The target is the riboflavin biosynthesis protein RibD C-terminal domain protein: MRKLIYGINVSLDGCCDHTKFSGGDDIHDYFRELMLDVDLIIYGRKTYELMVPFWPQVAHAQSMNKSANAFASTFASIKRLLVSRTINQIDDEYTTLIKDNLQEEILKLKQQPGKSISTGGIELPARLIELGLVDEFHILVHPVIVGEGRRLFTEMHLPENLGLNLTATKTLPSGCIALRYEKA

The starting binder is a nanobody, numbered sequentially rather than by an antibody scheme: AVQLQASGGGFVQPGGSLRLSCAASGFTFSGYAMGWFRQAPGKEREFVSYISASGSVTYYEDSVKGRFTISRDNSKNTVYLQMNSLRAEDTATYYCAAGYYMFFSPITFVYWGQGTQVTVSS

Predicted complex (target, then binder):
Amino acid sequence: MRKLIYGINVSLDGCCDHTKFSGGDDIHDYFRELMLDVDLIIYGRKTYELMVPFWPQVAHAQSMNKSANAFASTFASIKRLLVSRTINQIDDEYTTLIKDNLQEEILKLKQQPGKSISTGGIELPARLIELGLVDEFHILVHPVIVGEGRRLFTEMHLPENLGLNLTATKTLPSGCIALRYEKA
Amino acid sequence: AVQLQASGGGFVQPGGSLRLSCAASGFTFSGYAMGWFRQAPGKEREFVSYISASGSVTYYEDSVKGRFTISRDNSKNTVYLQMNSLRAEDTATYYCAAGYYMFFSPITFVYWGQGTQVTVSS
């Protein structure tokens, strides 16, 4: 059964407002390595509109540094599911639209043969967590205290606490700590 | 060479308005997200707003929400910040930046302009 994994960057104090910290080569390499075991990406409209105009063109042109170009190539090769009720037309051959029945569609995909399915962003993963569909949490903790901004996991309703098991940790040269949790 | 040239700053009274512009060259502007940041003397640079490559996704820092509007014109390689109802605390050097959104966040801003001064005082 395929796993649905969620990756996200967060500050030490739980801020997921990425305008408060920056990426780097080790972060690009970490997430690209994670994506090597992924063959399907699921994202919402905002993530789609932020990534799809940029990363495929970087992959084609190889217009950034080595780490970013490798990430771009990996992203461009993976099929994408877009979850949106408002978008009616997709011009990207790698993207398929899901408007309704999110839970049923994800369960069907998890029972098919394949690698892991990944998601990212904030709003869509919150809905997937509420539905019990997220199997792995890959939290990259940045060495910064923001003291304000949007907090991870506060924009959801869980009827009871969701227990997690720590399965891996890794330190990055930037001082980030990667935490892998599985649903208990 | 990549350049981001911010302009449109100046002196304005509280309650006034300014429109900042940032003209871009040396990269494929239409593929990048664009942002505005500001820095007051003795303070850290802080986020103000960003706009997606297509212009369809915008985001604002809470202190400017409802007063500032970000926009872009990809045919002119320019991003704008319309600033209304200006307050003394909006006084800062305003910087435009170009960046991209990683699937797992954050947005990484890689190209930065030199900035334009906004001064709000009576």
């Amino acid at each position: 059964m395929r796993k649905l994994i969620y990756g996200i960057n967060v500050s030490l104090d739980g801020c997921c407002d990425h305008t408060k910290f920056s990426g780097g080569d080790d972060i690009h390499d970490y997430f690209r390595e994670l994506m090597l075991d992924v063959d399907l990406i699921i994202y919402g409209r905002k993530t789609y509109e932020l990534m799809v105009p940029f990363w495929p063109q970087v992959a084609h042109a190889q217009s950034m540094n080595k780490s970013a170009n490798a990430f771009a190539s990996t992203f461009a090769s993976i099929k994408r599911l877009l979850v949106s009720r408002t978008i009616n037309q997709i011009d990207d051959e790698y993207t398929t639209l899901i408007k309704d029945n999110l839970q049923e569609e994800i369960l069907k995909l998890k029972q098919q043969p394949g690698k892991s399915i990944s998601t990212g962003g904030i709003e869509l993963p919150a809905r997937l967590i509420e539905l019990g569909l997220v199997d792995e949490f890959h939290i990259l903790v940045h060495p910064v205290i923001v003291g304000e901004g949007r907090r991870l996991f506060t924009e959801m309703h869980l009827p009871e606490n969701l227990g997690l098991n720590l399965t891996a940790t890794k330190t990055l040269p930037s001082g980030c700590i990667a935490l892998r949790y599985e649903k208990a | 060479a990549v350049q981001l040239q911010a302009s449109g700053g100046g002196f304005v009274q509280p309650g006034g308005s300014l429109r900042l512009s940032c003209a871009a060259s040396g990269f494929t502007f239409s593929g990048y997200a664009m942002g505005w940041f500001r820095q007051a003397p003795g303070k850290e640079r802080e986020f103000v707003s960003y706009i997606s490559a297509s212009g369809s996704v915008t985001y604002y820092e809470d202190s400017v929400k409802g007063r500032f509007t970000i926009s872009r014109d990809n045919s002119k390689n320019t991003v704008y910040l319309q600033m209304n109802s200006l307050r003394a605390e909006d006084t800062a050097t305003y910087y435009c930046a170009a960046g991209y959104y990683m699937f797992f966040s954050p947005i990484t801003f890689v190209y930065w302009g030199q900035g334009t001064q906004v001064t709000v005082s009576s």

The site on the target includes a helical stretch running from charged R45, K46 and E49 to hydrophobic L50, M51, P53, F54 and W55. Strands contribute N9, Y43 and T119, and the segment from D17 to G23 also takes part. All structures and binding effects here are computed rather than measured, and may be mistaken.

Does I to L at position 107, in CDR3, impair binding? Yes, predicted binding is impaired. Neither version settles into a reliable pose, so contacts cannot tell us why. The starting design remains the parent, the best design so far, on which each variant is built.

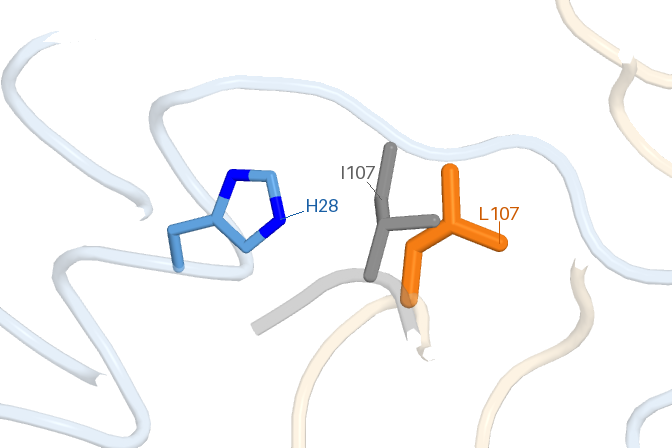
I to L at position 107, with the old binder laid onto the new pose, shows the old side chain in gray, the new in orange and target H28 in blue. The close-ups each come from a single predicted structure, whose polar contacts are dashed; the text counts only contacts that most of the models share.

If you try Y to F at position 101 with F to Y at position 104, what do you anticipate? A predicted decline. Together these edits move a hydroxyl from one CDR3 ring to another, but the pose is still too uncertain to interpret, and neither is kept.

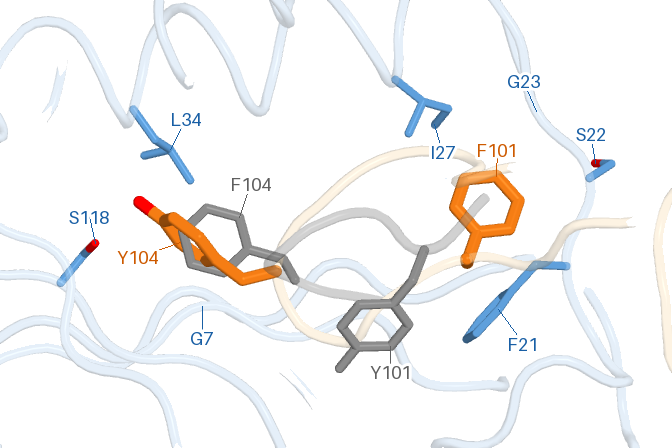
Y to F at position 101 and F to Y at position 104 appear with target F21, I27 and L34.

Suppose G to I at position 31 is present. Does the nanobody become a poorer binder? No, it is predicted to be a far better one. A confident pose emerges, with this CDR1 isoleucine resting against target P53, F54 and Q57. Glycine has no side chain to cover the proline and phenyl rings, so the added hydrocarbon plausibly anchors the loop. This variant becomes the parent.

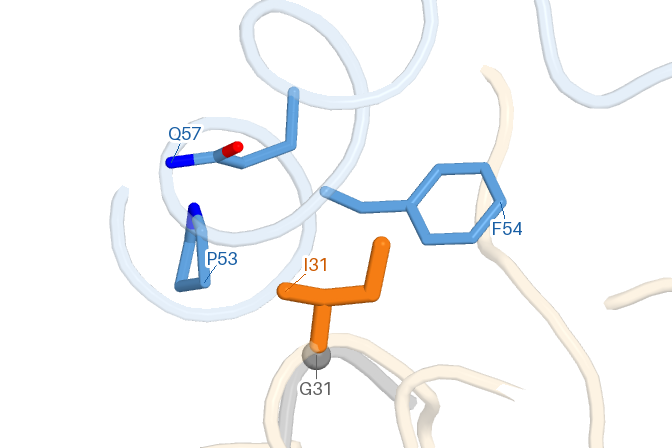
G to I at position 31 appears with target P53, F54 and Q57.

Does I to R at position 31, with T to Q at position 108, bring a gain in affinity? No, predicted affinity falls sharply. In the parent, I31 covers target P53 and F54, while T108 in CDR3 only grazes target G23 and H28. The variant cannot be placed reliably. A charge on that hydrophobic patch is the likelier culprit, though the edits are not separated.

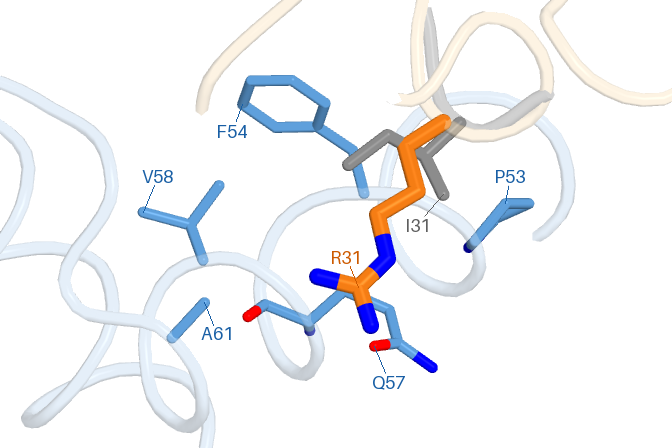
I to R at position 31 is laid onto the parent's pose beside target P53, F54 and Q57.

Does V to N at position 57, with P to T at position 106, impair binding? Yes, modelled binding weakens. In CDR2, valine lies against target K46 and E49; asparagine hydrogen-bonds to the K46 backbone but leaves E49. In CDR3, threonine keeps proline's contact with target N9 and gives up F21, S22 and G23. Binder Y59 also loses its hydrogen bond to target D17, so the new bond apparently fails to repay the losses.

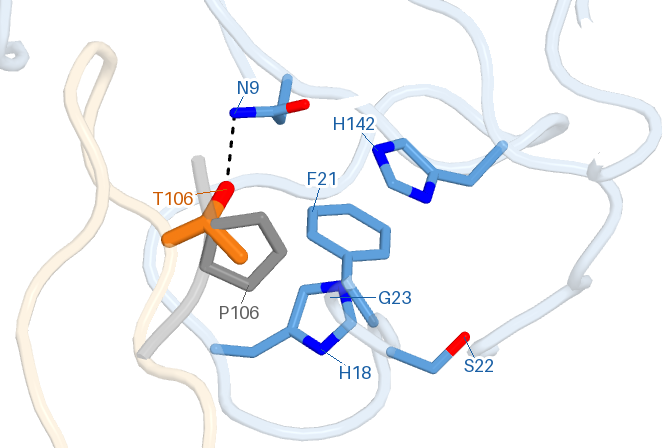
P to T at position 106 is shown with target N9, F21, S22 and G23.

What would you expect from I to L at position 31 together with Y to I at position 101? A large predicted decline. Leucine retains target Q57 but slips off P53 and F54, suggesting that shape matters here as well as hydrophobicity. Binder I101 keeps target H18, L50 and the backbone hydrogen bond to W55, but no longer reaches M51. Either loss could contribute.

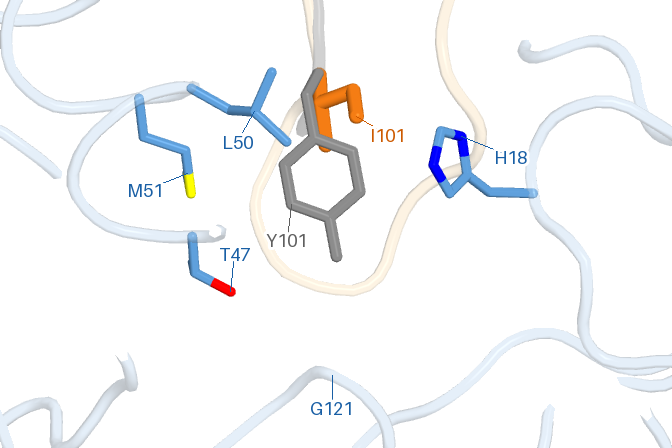
Y to I at position 101 is shown with target H18, L50 and M51.

Suppose we make Y to V at position 100. Is this a poorer binder? Yes, a far poorer one in the prediction. The parent's CDR3 tyrosine lies against target H28, F54, W55 and M64, and with valine no dependable pose remains. A short, branched side chain probably cannot span this largely aromatic surface as a ring can.

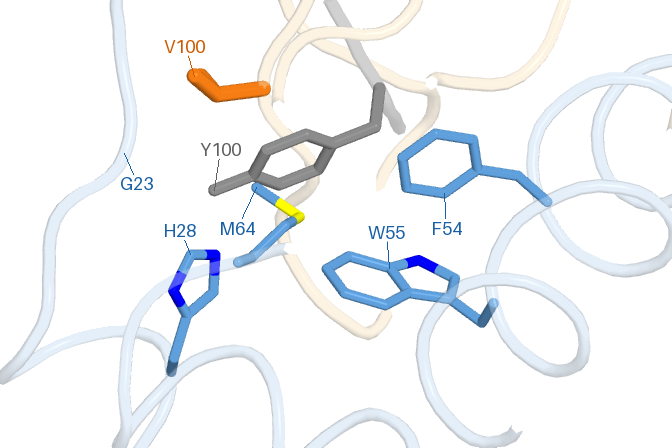
Y to V at position 100 appears with target H28, F54, W55 and M64.

Does affinity rise with F to Q at position 103 and P to G at position 106? Yes, predicted affinity improves. Phenylalanine sits among target I41, Y43, T47, M51, T119 and G120. Glutamine covers less, but hydrogen-bonds to Y43 and the T119 backbone, satisfying polar groups that a phenyl ring cannot. Glycine surrenders proline's contacts with target N9 and F21 to G23, merely brushing H18, and may let CDR3 relax. The credit cannot be divided, and both edits enter the parent.

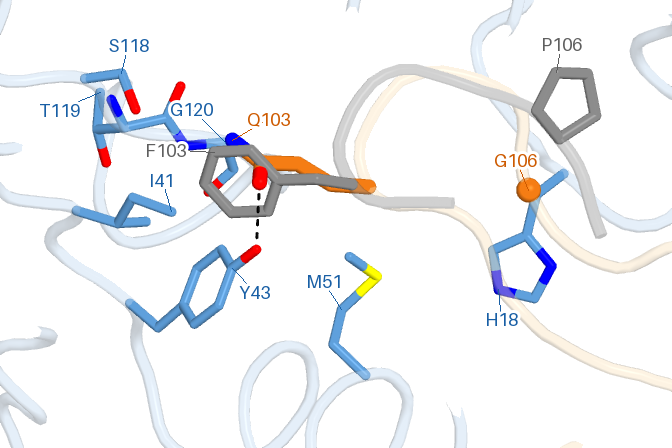
F to Q at position 103 and P to G at position 106 appear with target H18, Y43 and T119.

Is binding impaired by I to G at position 31 with F to E at position 104? Yes, computed binding declines. Glycine only skims target F54 and Q57, where isoleucine rests. Glutamate trades phenylalanine's contacts with target G7, F31 and M35, and its backbone bonds to N9, for I8, G120 and a bond to the G121 backbone. Binder Q103 loses its hydrogen bonds too. Both edits remove hydrophobic contact, so this pair cannot assign blame.

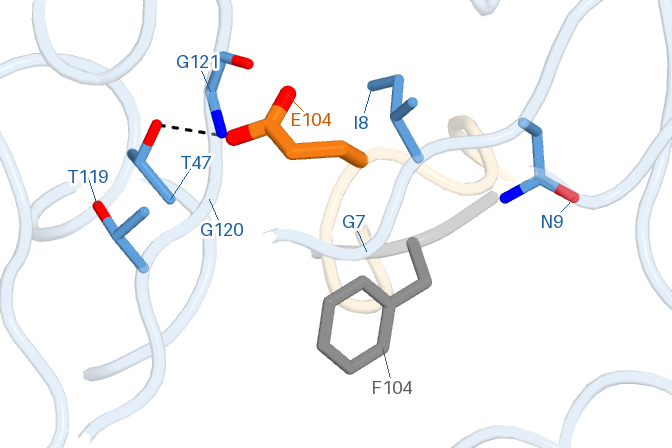
F to E at position 104 is shown with target I8, N9, G120 and G121.

If you try Y to K at position 50, what do you anticipate? A steep decline in predicted binding. This CDR2 tyrosine hydrogen-bonds to target H18 and leans on H18 and T19. Lysine instead forms a salt bridge with target D17, while binder Y59 loses its bond to D17, and binder A53 and S56 let go of target P53 and R45, respectively. The ring seems to help seat the whole loop in a way a charge pair does not.

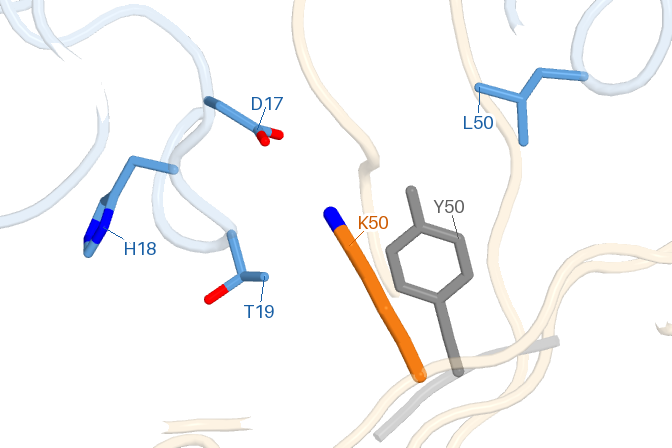
Y to K at position 50 is shown with target D17, H18 and T19.

Suppose A to I at position 33 and F to E at position 104 are both present. Is the binder poorer? No, it is predicted to be better. In CDR1, alanine has no steady partner, whereas isoleucine reaches target L50, a natural hydrophobic match. Glutamate keeps target F31 and a backbone bond to N9, though it leaves G7 and M35. Since E104 also occurs in a losing variant, I33 is a tempting explanation, but it is never tested alone. The parent takes both edits.

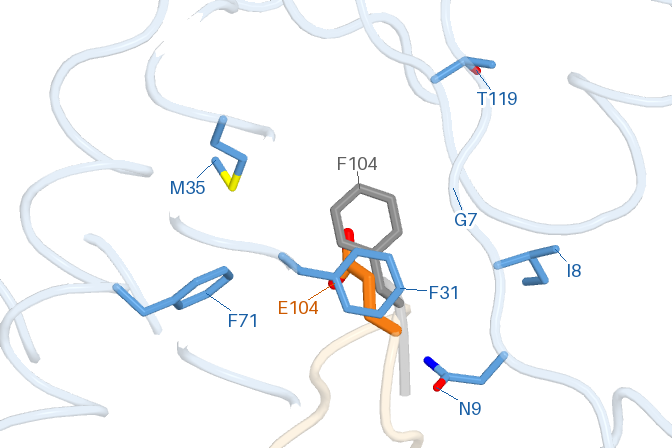
F to E at position 104 appears with target N9, F31 and M35.

Is I to Y at position 33, with V to H at position 57, a route to higher affinity? No, it greatly reduces predicted affinity. Tyrosine still meets target L50, but histidine loses K46 and hardly reaches E49. Binder S54 and S56 lose their hydrogen bonds to target E49, and binder A53 leaves target P53. One or both larger rings may push CDR2 off the helix.

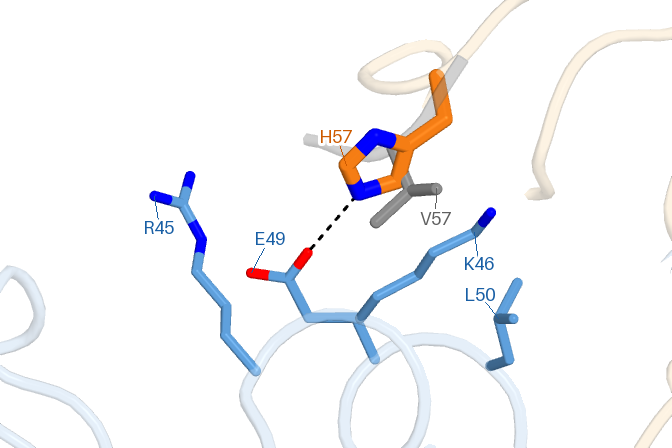
V to H at position 57 appears with target K46, E49 and L50.

Does Y to K at position 59, with M to L at position 102, impair binding? No, predicted binding stays about level. In CDR2, lysine replaces tyrosine's hydrogen bond to target D17 with a salt bridge and a bond to its backbone, so the same partner stays engaged. In CDR3, leucine meets target G23 instead of methionine's H28, F31 and F71. With no clear gain, the parent stands.

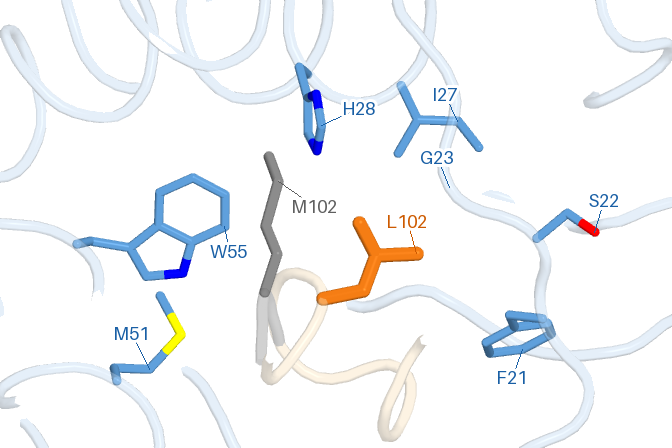
M to L at position 102 is shown with target G23 and H28.

What outcome do you anticipate from S to D at position 52 with G to L at position 106? A large drop in modelled binding. The CDR2 serine lightly touches target E49 and L50, and aspartate puts a negative charge beside E49, probably repelling it. Leucine reaches target N9, F21 and S22, where glycine only grazes H18. That added contact does not rescue the pair, and may itself constrain the loop.

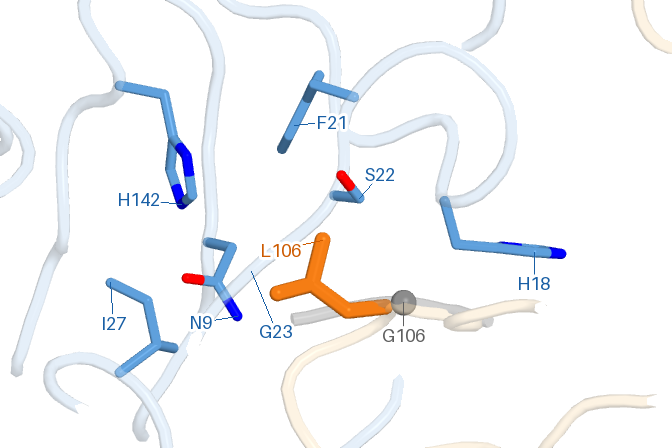
G to L at position 106 is shown with target N9, F21 and S22.

Suppose we introduce I to V at position 33 and Y to L at position 101. Is the binder poorer? No, it is predicted to be about as good. The shorter valine just reaches target L50. Leucine preserves tyrosine's contacts with target L50 and M51 and its backbone bond to W55, suggesting that a ring is dispensable here. The parent is retained.

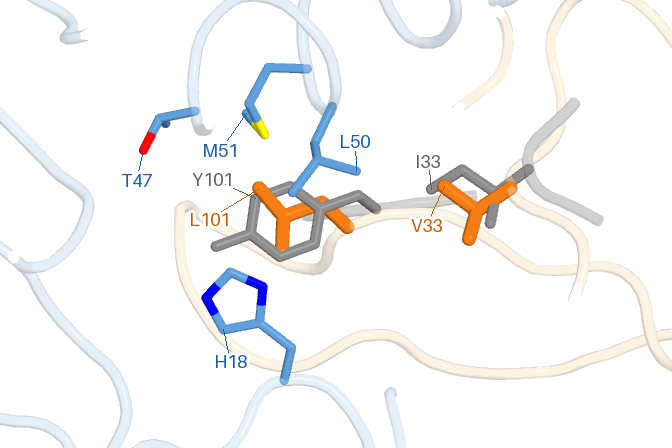
I to V at position 33 and Y to L at position 101 appear with target H18, L50 and M51.

Does Y to N at position 100, with Y to F at position 101, increase affinity? No, computed affinity is much lower. Asparagine still touches target F54 and W55 but loses M64. Phenylalanine keeps tyrosine's contacts and adds target H18. Suspicion therefore falls on the smaller, polar N100, although F101 also belongs to an earlier losing pair and cannot be cleared.

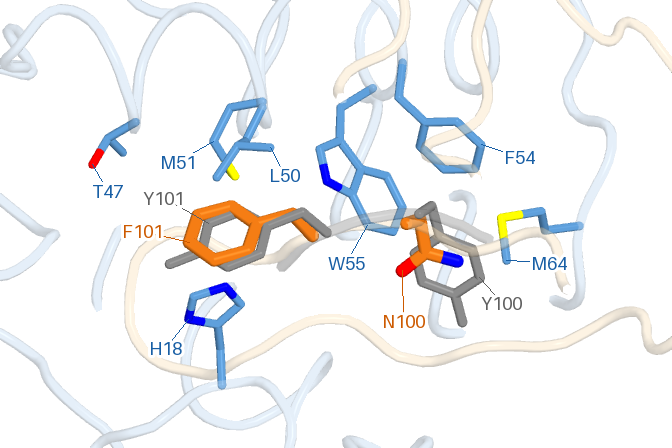
Y to N at position 100 and Y to F at position 101 appear with target M51, F54, W55 and M64.

Does Q to L at position 103, with T to N at position 108, impair binding? No, predicted binding is essentially intact. Glutamine contacts target Y43 and G120; leucine keeps Y43, leaves G120, and adds F31, M51 and a backbone bond to N9. Position 108 stays at the fringe, near target S22. Binder Y59 loses its bond to target D17, perhaps offsetting any gain, and the parent is unchanged.

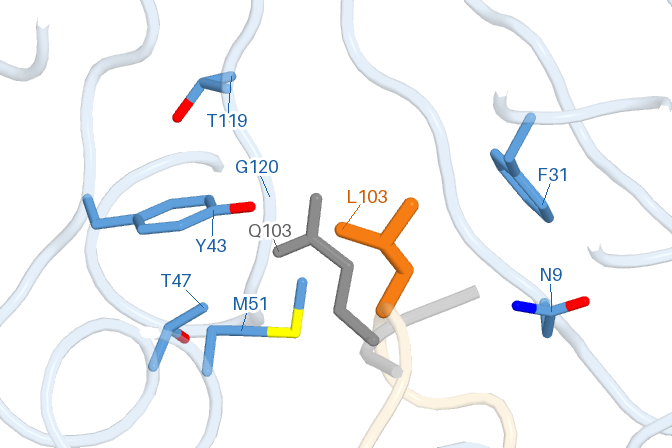
Q to L at position 103 is shown with target N9, F31, Y43 and M51.

The best design carries I31, I33, Q103, E104 and G106, has a confidently modelled interface, and is predicted to bind far better than the start: AVQLQASGGGFVQPGGSLRLSCAASGFTFSIYIMGWFRQAPGKEREFVSYISASGSVTYYEDSVKGRFTISRDNSKNTVYLQMNSLRAEDTATYYCAAGYYMQESGITFVYWGQGTQVTVSS

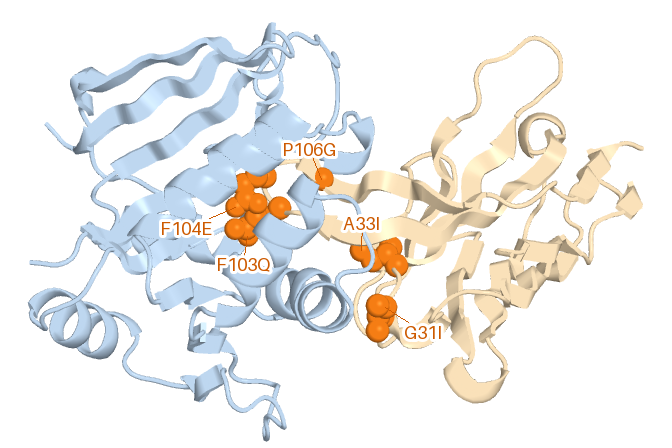
The final complex shows the target in pale blue and the binder in pale orange, with side chains that differ from the start as orange spheres.

So what does this target want? The predictions favor hydrophobic cover along its helical face: binder I31 against target P53 and F54, and binder Y100 across F54, W55 and M64. Those choices, and binder Y50 beside target T19, are supported by single edits, as is keeping isoleucine over leucine at 107. Paired edits more tentatively favor isoleucine or valine at 33, tyrosine or leucine at 101, valine at 57 and glycine at 106. Glutamine or leucine serves at 103, and glutamate is accommodated at 104.

On the polar side, the predictions favor binder serines 54 and 56 bonding to target E49, and tyrosine or lysine at 59 engaging target D17. They argue against shrinking binder Y100, placing glycine or a charge at 31, putting an acid beside target E49, crowding 33 and 57 together with rings, or trading binder Y50 for a salt bridge.